The target is the sigma subunit of DNA-directed RNA polymerase from Nostocaceae.

Target sequence: MASFGSDTVGIYLREIGRIDRLLPEQEIFYARLVRSMLALEQQKNLLMQRLKRSPNGSELCAEVNKTEAELTQILEQGQLAKHLMITANLRLVVAVAKKYRWSNLEFLDLIQEGAIGLQKAVEKFEPNRGYKFSTYAKGVDSAVNYQSSCRTISHYSPTP

Starting minibinder: NSPSEAEKREMFADIHRLLMRMLAFYGLGDEEAEELMEKVNEIYEEYEENPSDEIIEELIEVLEEIEEWAEENDYDNLVLTIRFLMKILEGMMQ

Here is the predicted structure of the unmutated complex.
Amino acid sequence: MASFGSDTVGIYLREIGRIDRLLPEQEIFYARLVRSMLALEQQKNLLMQRLKRSPNGSELCAEVNKTEAELTQILEQGQLAKHLMITANLRLVVAVAKKYRWSNLEFLDLIQEGAIGLQKAVEKFEPNRGYKFSTYAKGVDSAVNYQSSCRTISHYSPTP
Amino acid sequence: NSPSEAEKREMFADIHRLLMRMLAFYGLGDEEAEELMEKVNEIYEEYEENPSDEIIEELIEVLEEIEEWAEENDYDNLVLTIRFLMKILEGMMQ
């Protein structure tokens, strides 16, 4: 998440304005790495359910038939790919947040909520389904910002 | 072939496709970009015939050249992508 200080919105908008959008081939490449990481995380979660505790590194390696070095690479590559996909699409976050300026949330808070939505979109995006990441991500961001705006209007805030 | 070797070949091919597409996009009409594309293609062909860590090192050296060219032209997204690819390639070596 970007850190915000005085006059930060103007600086933030200039910074994201310099970031080129990803080419379609980049989106596919990065999305595959993200999905490999998520598949590993799912295997770890299933192992945790069977063990009723967190597995150690050796147990996870044996479960997925990979070395610790290979697991580290999958996790690091996936996290970095996710970061690059989020960073390259920050203009979308701003565009969606503008639609919800009517809410009681400050604009910077809408941007933060939209960035969370963008992260969810990256994790759920299926690159082989024939539509652009930006189209999918816009729908997810809009749903997140709408829900956050409705919570602000309500007298009852949901607990996590 | 081990699964690890098949995975390395697939990753190297994916990196090759991505590099060629990005160089063609950013380097349209640029002689240096065309020379870099030729180097990338030659290294890819060598890897396909005889995969080795030495050939991965050769690609990393060319990626350093591409990074410099991208920095000189203020192609920030390309610079970040090249650094990411170098980390992937380093991880593919023993």

All structures and binding effects here are inferred by computation, not observed in experiments.

## Candidate 1: K87F

Binder Lys87, on helix 4, has no steady contact with the target. K87F appears to boost predicted binding, and this candidate becomes the parent, the design that further edits build on. The new ring only grazes target Glu76, Gln77 and Leu80, but it may cover their nonpolar parts better than a flexible, charged lysine does.

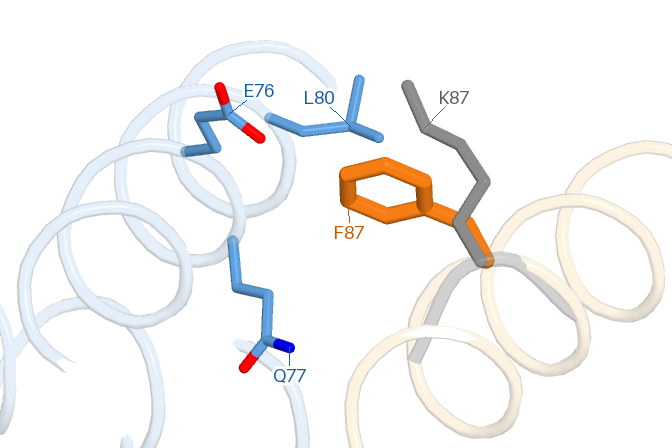
K87F beside target Glu76, Gln77 and Leu80, with the old side chain in gray, the new one in orange and target residues in blue. Only one of the repeated predictions is pictured each time, with dashes for its possible hydrogen bonds; the text follows the consensus of the predictions, so the two can differ.

## Candidate 2: F84L

Binder Phe84, on helix 4, rests against target Tyr30, Leu33, Gln77, Leu80, Ala81 and Leu84. By the model's reckoning, the F84L variant is a stronger binder than the parent, and it is carried forward. Leucine keeps all those contacts except Ala81. Binder Thr81 now packs against target Tyr30, and binder Phe87 gains packing and a backbone hydrogen bond with target Gln73. The smaller side chain probably lets the helix settle more snugly.

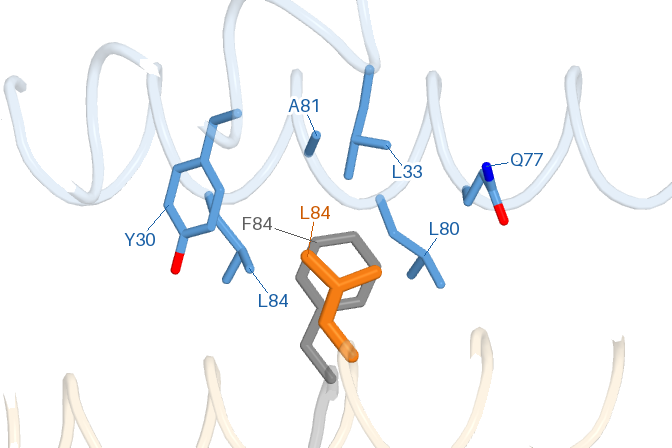
F84L among target Tyr30, Leu33, Gln77, Leu80, Ala81 and Leu84.

## Candidate 3: N77Q

Binder Asn77, on helix 4, touches target Asp20 and hydrogen bonds to target Gln26. N77Q is predicted to preserve affinity, and the parent stays. Glutamine keeps the Asp20 contact but drops the hydrogen bond, which suggests that this bond is dispensable.

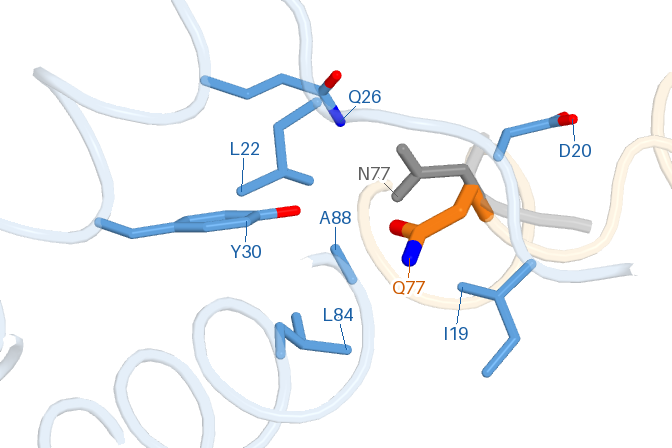
N77Q near target Asp20, Leu22 and Gln26.

## Candidate 4: S4A+L18P

Both edits fall on binder helix 1, where Ser4 makes no lasting contact and Leu18 lies against target Glu25, Gln26 and Phe29. In the predictions, the pair appears to compromise binding severely, and it is dropped. The binder can no longer be placed reliably on the target. Proline is the likelier culprit, since it disrupts a helix's backbone hydrogen bonding and removes the leucine's packing, though the edits are not separated here.

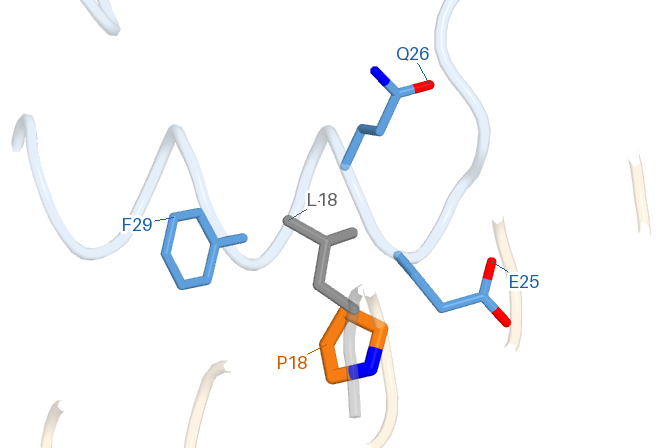
L18P laid onto the parent's pose, with target Glu25, Gln26 and Phe29.

## Candidate 5: N77Q+L84F+F87K

This combines N77Q, beside target Asp20 and Gln26, with a return to the starting residues at binder positions 84 and 87. In the parent, binder Leu84 sits in the patch around target Tyr30 and Leu33, while binder Phe87 covers target Gln73, Glu76, Gln77 and Leu80.

The model rates this variant a weaker binder than the parent, so it is set aside. Binder Gln77 reaches target Asp20 and Leu22, and Phe84 regains target Ala81, but Lys87 only brushes target Leu80 and binder Thr81 stops packing against target Tyr30. Since N77Q alone looks neutral, the reversions probably account for the loss.

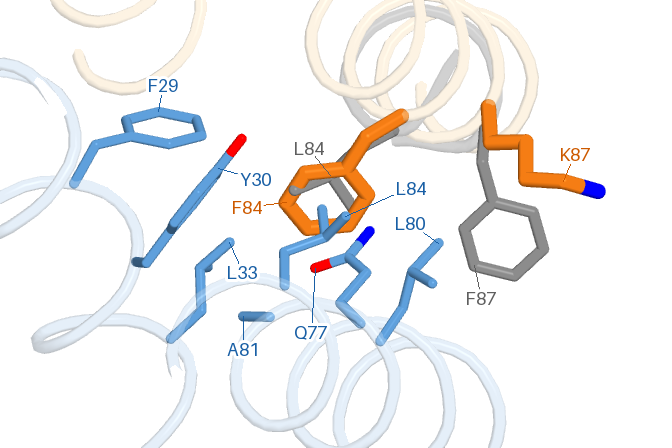
L84F+F87K with target Tyr30, Leu33, Gln77 and Leu80.

## Candidate 6: N77K

Lysine replaces binder Asn77, the neighbor of target Asp20 and hydrogen bond partner of target Gln26. Compared with the parent, N77K is predicted to reduce affinity sharply, and it is not kept. One might expect a salt bridge to Asp20, but no dependable pose emerges, so contacts cannot explain the result. As glutamine is tolerated, the site may suit a neutral amide better than a long, charged side chain.

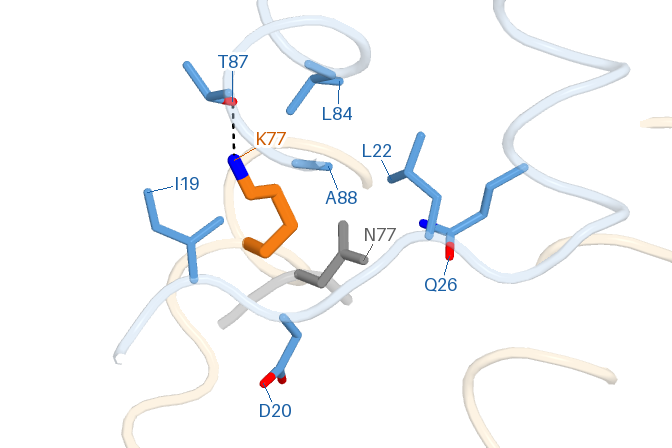
N77K near target Asp20, Leu22 and Gln26.

## Candidate 7: F25H+L80R

Binder Phe25, on helix 1, touches target Leu23, and binder Leu80, on helix 4, touches target Leu84. Together the edits appear to boost computed binding, giving a new parent. Both contacts survive, and Arg80 adds a hydrogen bond to target Thr87. Arginine's carbon chain can plausibly stand in for leucine while its tip reaches more polar surroundings, but neither edit can be credited alone.

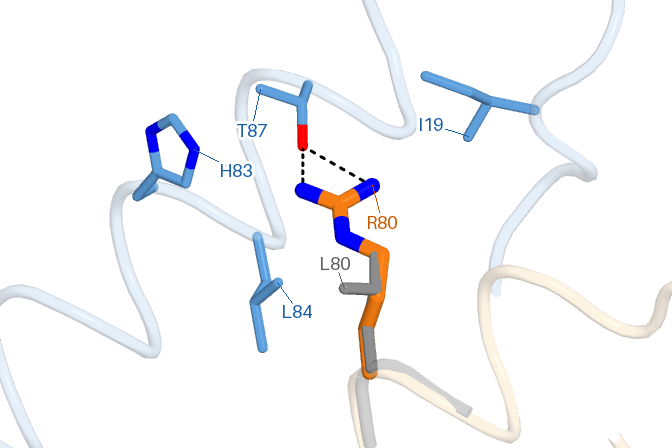
L80R beside target Ile19, His83, Leu84 and Thr87.

## Candidate 8: R21K+D76S

Binder Arg21, on helix 1, packs against target Glu25 and forms a salt bridge with it, while binder Asp76, on helix 4, has no regular partner. The variant is modelled to be about as good a binder as the parent, which stays. Lys21 keeps the packing without the salt bridge, and Ser76 skims target Arg18, Ile19 and Asp20. Either the bridge contributes little or the edits offset each other.

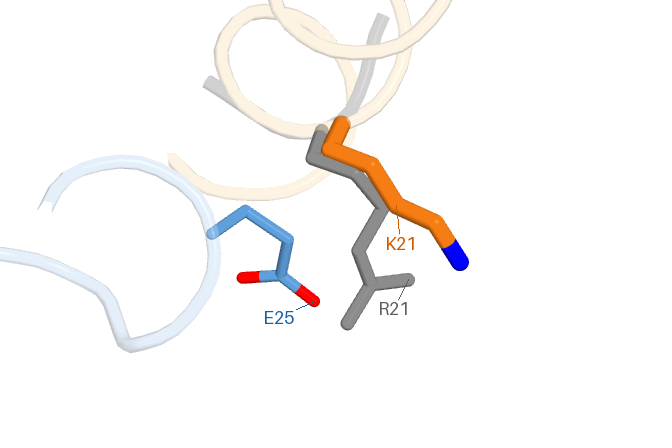
R21K next to target Glu25.

## Candidate 9: M11F+L18I

On helix 1, binder Met11 and Leu18 both press on target Phe29, and Leu18 also meets target Glu25 and Gln26. The pair is predicted to reduce affinity greatly and is discarded. Phe11 reaches target Leu33 as well as Phe29, but Ile18 retains only Phe29.

Contacts shift along the helix too. Binder Glu7 loses its salt bridge to target Lys66 and binder Ile15 leaves Phe29, while binder Arg17 and Tyr26 pick up target Glu25 and Asp20, respectively. The bulky ring, the beta-branched isoleucine or both may push the helix out of its fit.

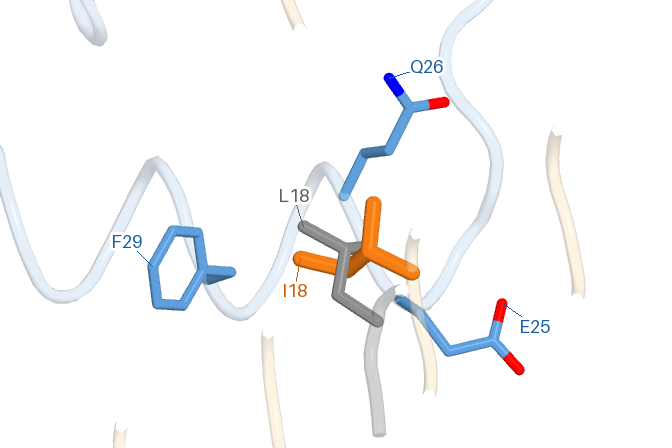
L18I with target Glu25, Gln26 and Phe29.

## Candidate 10: D14W+R21Y+M22Y

Along helix 1, binder Asp14 touches target Phe29, Arg21 pairs with target Glu25, and Met22 lies against target Gln26. In the calculations, these edits appear to compromise binding badly, and the parent stands. No reliable binding arrangement is found. Three large aromatics may overcrowd this partly polar surface, though the blame cannot be assigned to any one.

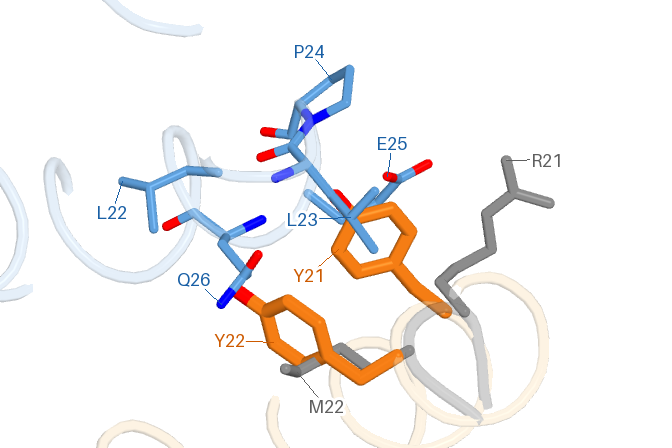
R21Y+M22Y laid onto the parent's pose, near target Leu23, Glu25 and Gln26.

## Candidate 11: N77Q

N77Q returns, now on the parent carrying F25H+L80R, where binder Asn77 packs against target Asp20 and hydrogen bonds to its backbone. By the model's reckoning, the variant binds about as well as the parent, and it is not adopted. Glutamine keeps both interactions and extends to target Leu22, so either amide seems able to serve this target loop.

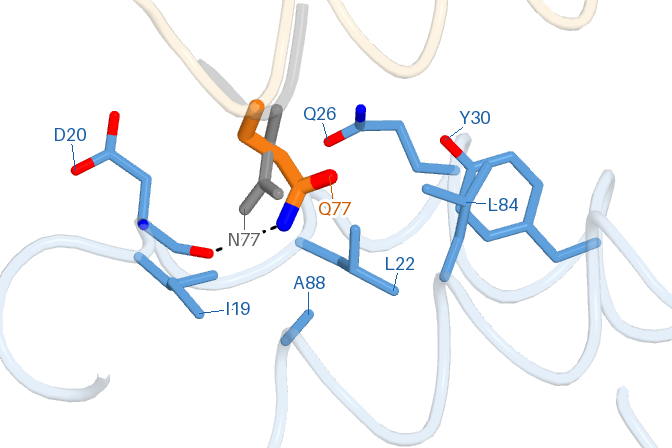
N77Q alongside target Ile19, Asp20 and Leu22.

## Candidate 12: R21K

Here binder Arg21, the salt bridge partner of target Glu25, is changed on its own. R21K is predicted to preserve affinity, leaving the parent in place. Lysine still lies against Glu25 but forms no bridge, and binder Phe87 loses its packing with target Leu80. The bridge thus seems to add little, as is common for charge pairs that compete with water.

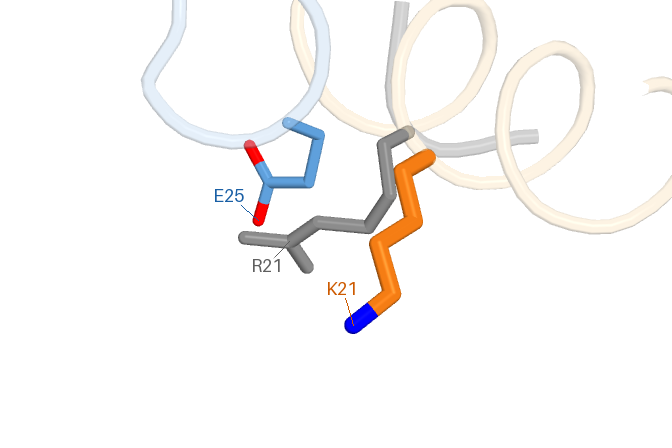
R21K and target Glu25.

## Candidate 13: D14E

Binder Asp14 sits against target Phe29, and D14E lengthens it by one carbon. The edit appears neutral for predicted binding and is not carried forward. Glu14 keeps that contact and forms a salt bridge with target Arg32. The cost of ordering and partly desolvating the longer side chain may cancel the attraction.

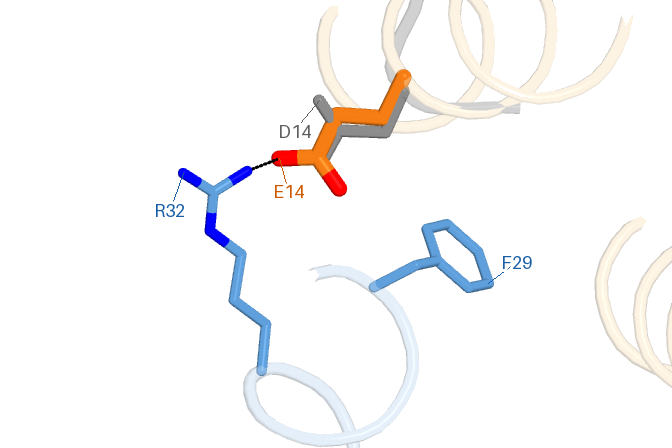
D14E with target Phe29 and Arg32.

## Candidate 14: R17A+F87Y

Binder Arg17, on helix 1, lies near the like charge of target Arg32. Binder Phe87 covers target Gln73, Glu76, Gln77 and Leu80. The model makes this variant about as good a binder as the parent, which is retained. Ala17 removes the charge opposition and makes no steady contact, while Tyr87 keeps the ring's contacts and adds a hydrogen bond to target Glu76. Both changes look helpful, so the contacts do not explain the flat result.

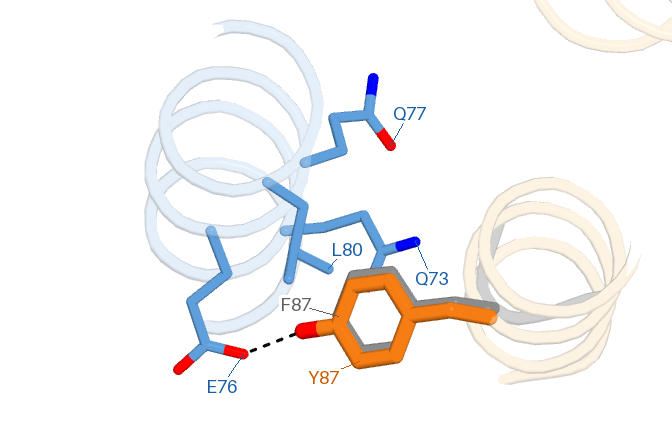
F87Y against target Gln73, Glu76, Gln77 and Leu80.

## Candidate 15: N50E+N77Q+R80K

Binder Asn50 is in a loop with no steady target contact. Binder Asn77 holds the backbone of target Asp20, and binder Arg80 touches target Leu84 and hydrogen bonds to target Thr87. The combination is predicted to enhance affinity and becomes the parent.

Binder Gln77 keeps the backbone bond and adds target Leu22. Lys80 stays on target Leu84 but gives up the Thr87 bond, Glu50 finds no partner, and binder Leu84 loses a contact that the previous parent makes with target Ala81. These changes do not clearly explain the gain. N77Q alone looks neutral on the same background, so the benefit probably involves N50E, R80K or an interplay among the edits.

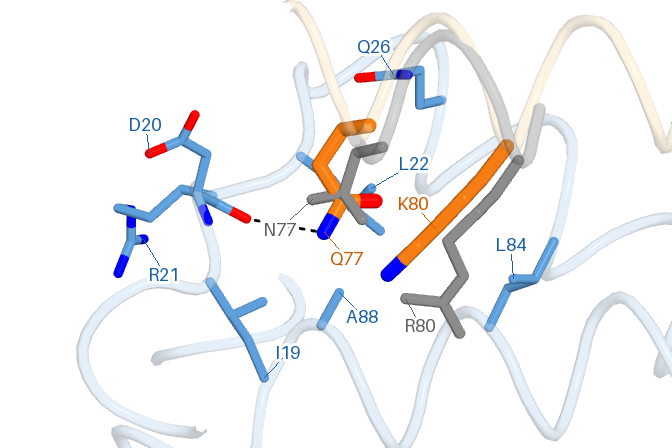
N77Q+R80K near target Asp20, Leu22 and Leu84.

## Candidate 16: E90R

Binder Glu90, on helix 4, has no consistent contact with the target. Reversing its charge appears neutral for computed binding, and the parent is unchanged. Arg90 finds no partner either, which is probably why its charge makes so little difference.

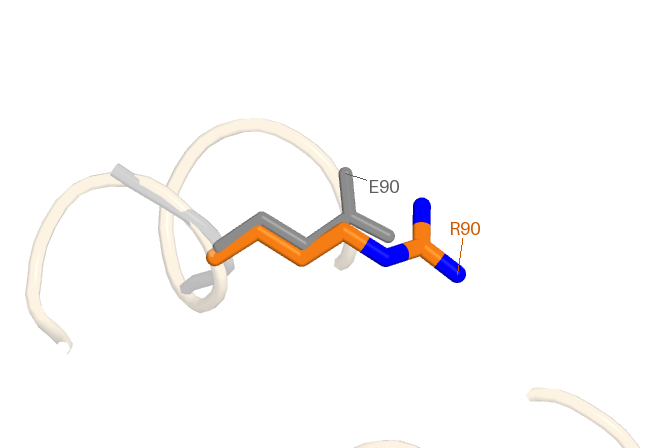
E90R, with no target residue near enough to draw.

## Candidate 17: L18S

Binder Leu18, which spans target Glu25, Gln26 and Phe29, becomes a small polar serine. By the model's reckoning, the variant is a far weaker binder than the parent, and it is rejected. No trustworthy pose remains. This edit isolates position 18, and together with the proline and isoleucine candidates it suggests that leucine's nonpolar bulk, and perhaps its exact shape, anchors helix 1.

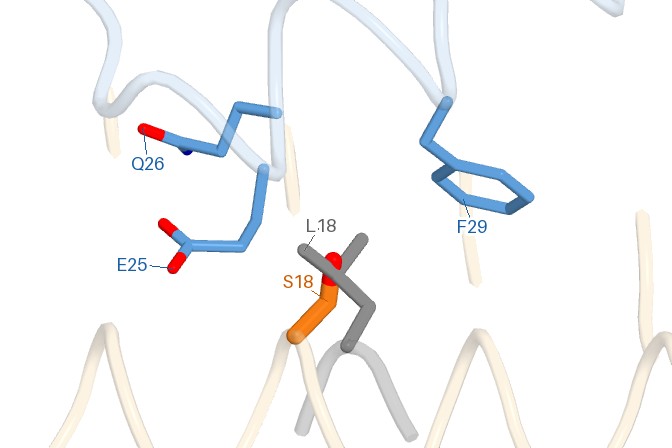
L18S with target Glu25, Gln26 and Phe29.

## Candidate 18: L85M+F87Y+I88M

On helix 4, binder Leu85 touches target Phe29, Phe87 covers the patch from target Gln73 to Leu80, and Ile88 meets target Phe29, Leu33 and Gln77. The edits are predicted to reduce affinity steeply and are not kept.

Met85 only grazes Phe29, Met88 loses target Gln77, and Tyr87 gains a hydrogen bond to target Gln73 but leaves target Leu80. Binder Met11, Gln77 and Leu84 also lose target Phe29, Leu22 and Leu84, respectively. Since F87Y is tolerated in candidate 14, the flexible methionines are the likelier cause, though neither is tested alone.

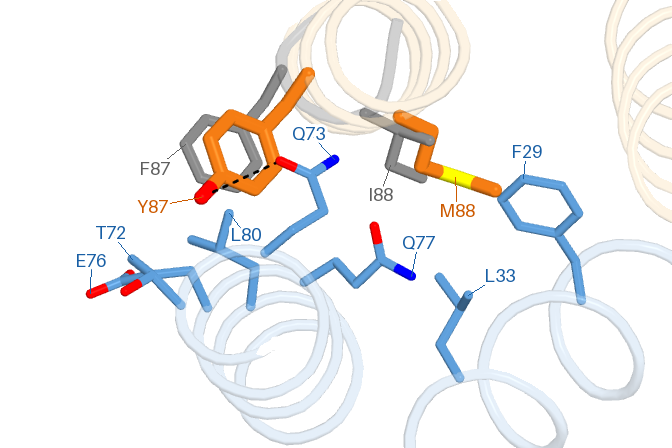
F87Y+I88M among target Phe29, Leu33, Gln73, Gln77 and Leu80.

## The overall best design

Candidate 15 is the best design, with predicted binding far better than that of the starting sequence. Relative to the start, it carries F25H+N50E+N77Q+L80K+F84L+K87F.

Final sequence: NSPSEAEKREMFADIHRLLMRMLAHYGLGDEEAEELMEKVNEIYEEYEEEPSDEIIEELIEVLEEIEEWAEENDYDQLVKTIRLLMFILEGMMQ

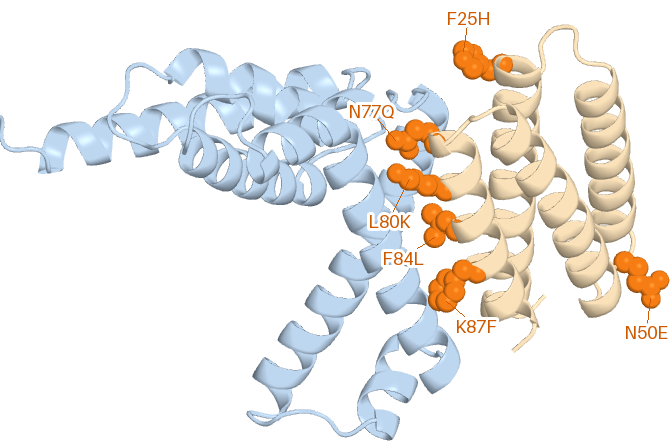
The final complex, with the target in pale blue, the binder in pale orange and side chains that differ from the start as orange spheres.

## What this target wants from a binder

The predictions favor two helices fitted closely around target Phe29 and the neighboring patch of Tyr30, Leu33, Leu80 and Leu84. On binder helix 1, leucine at 18 is the clearest requirement, with nonpolar Met11 and Ile15 joining it on Phe29. Binder Met22 meets target Gln26, and a ring at 25, here histidine, covers target Leu23.

On binder helix 4, they favor leucine over phenylalanine at 84, an aromatic ring at 87, and keeping Leu85 and Ile88. Binder Thr81, never edited, hydrogen bonds to target Gln26 and Tyr30. Position 77 suits a neutral amide that can reach the backbone of target Asp20, and the better designs carry a long, basic side chain at 80, although its effect is never isolated.

Adjusting salt bridges at binder positions 14 and 21, or the charge at 90, does little for predicted affinity. The predictions argue against replacing binder Leu18, placing lysine at 77, loading helix 1 with large aromatics, or swapping several well-fitted nonpolar residues at once, even for chemically similar ones.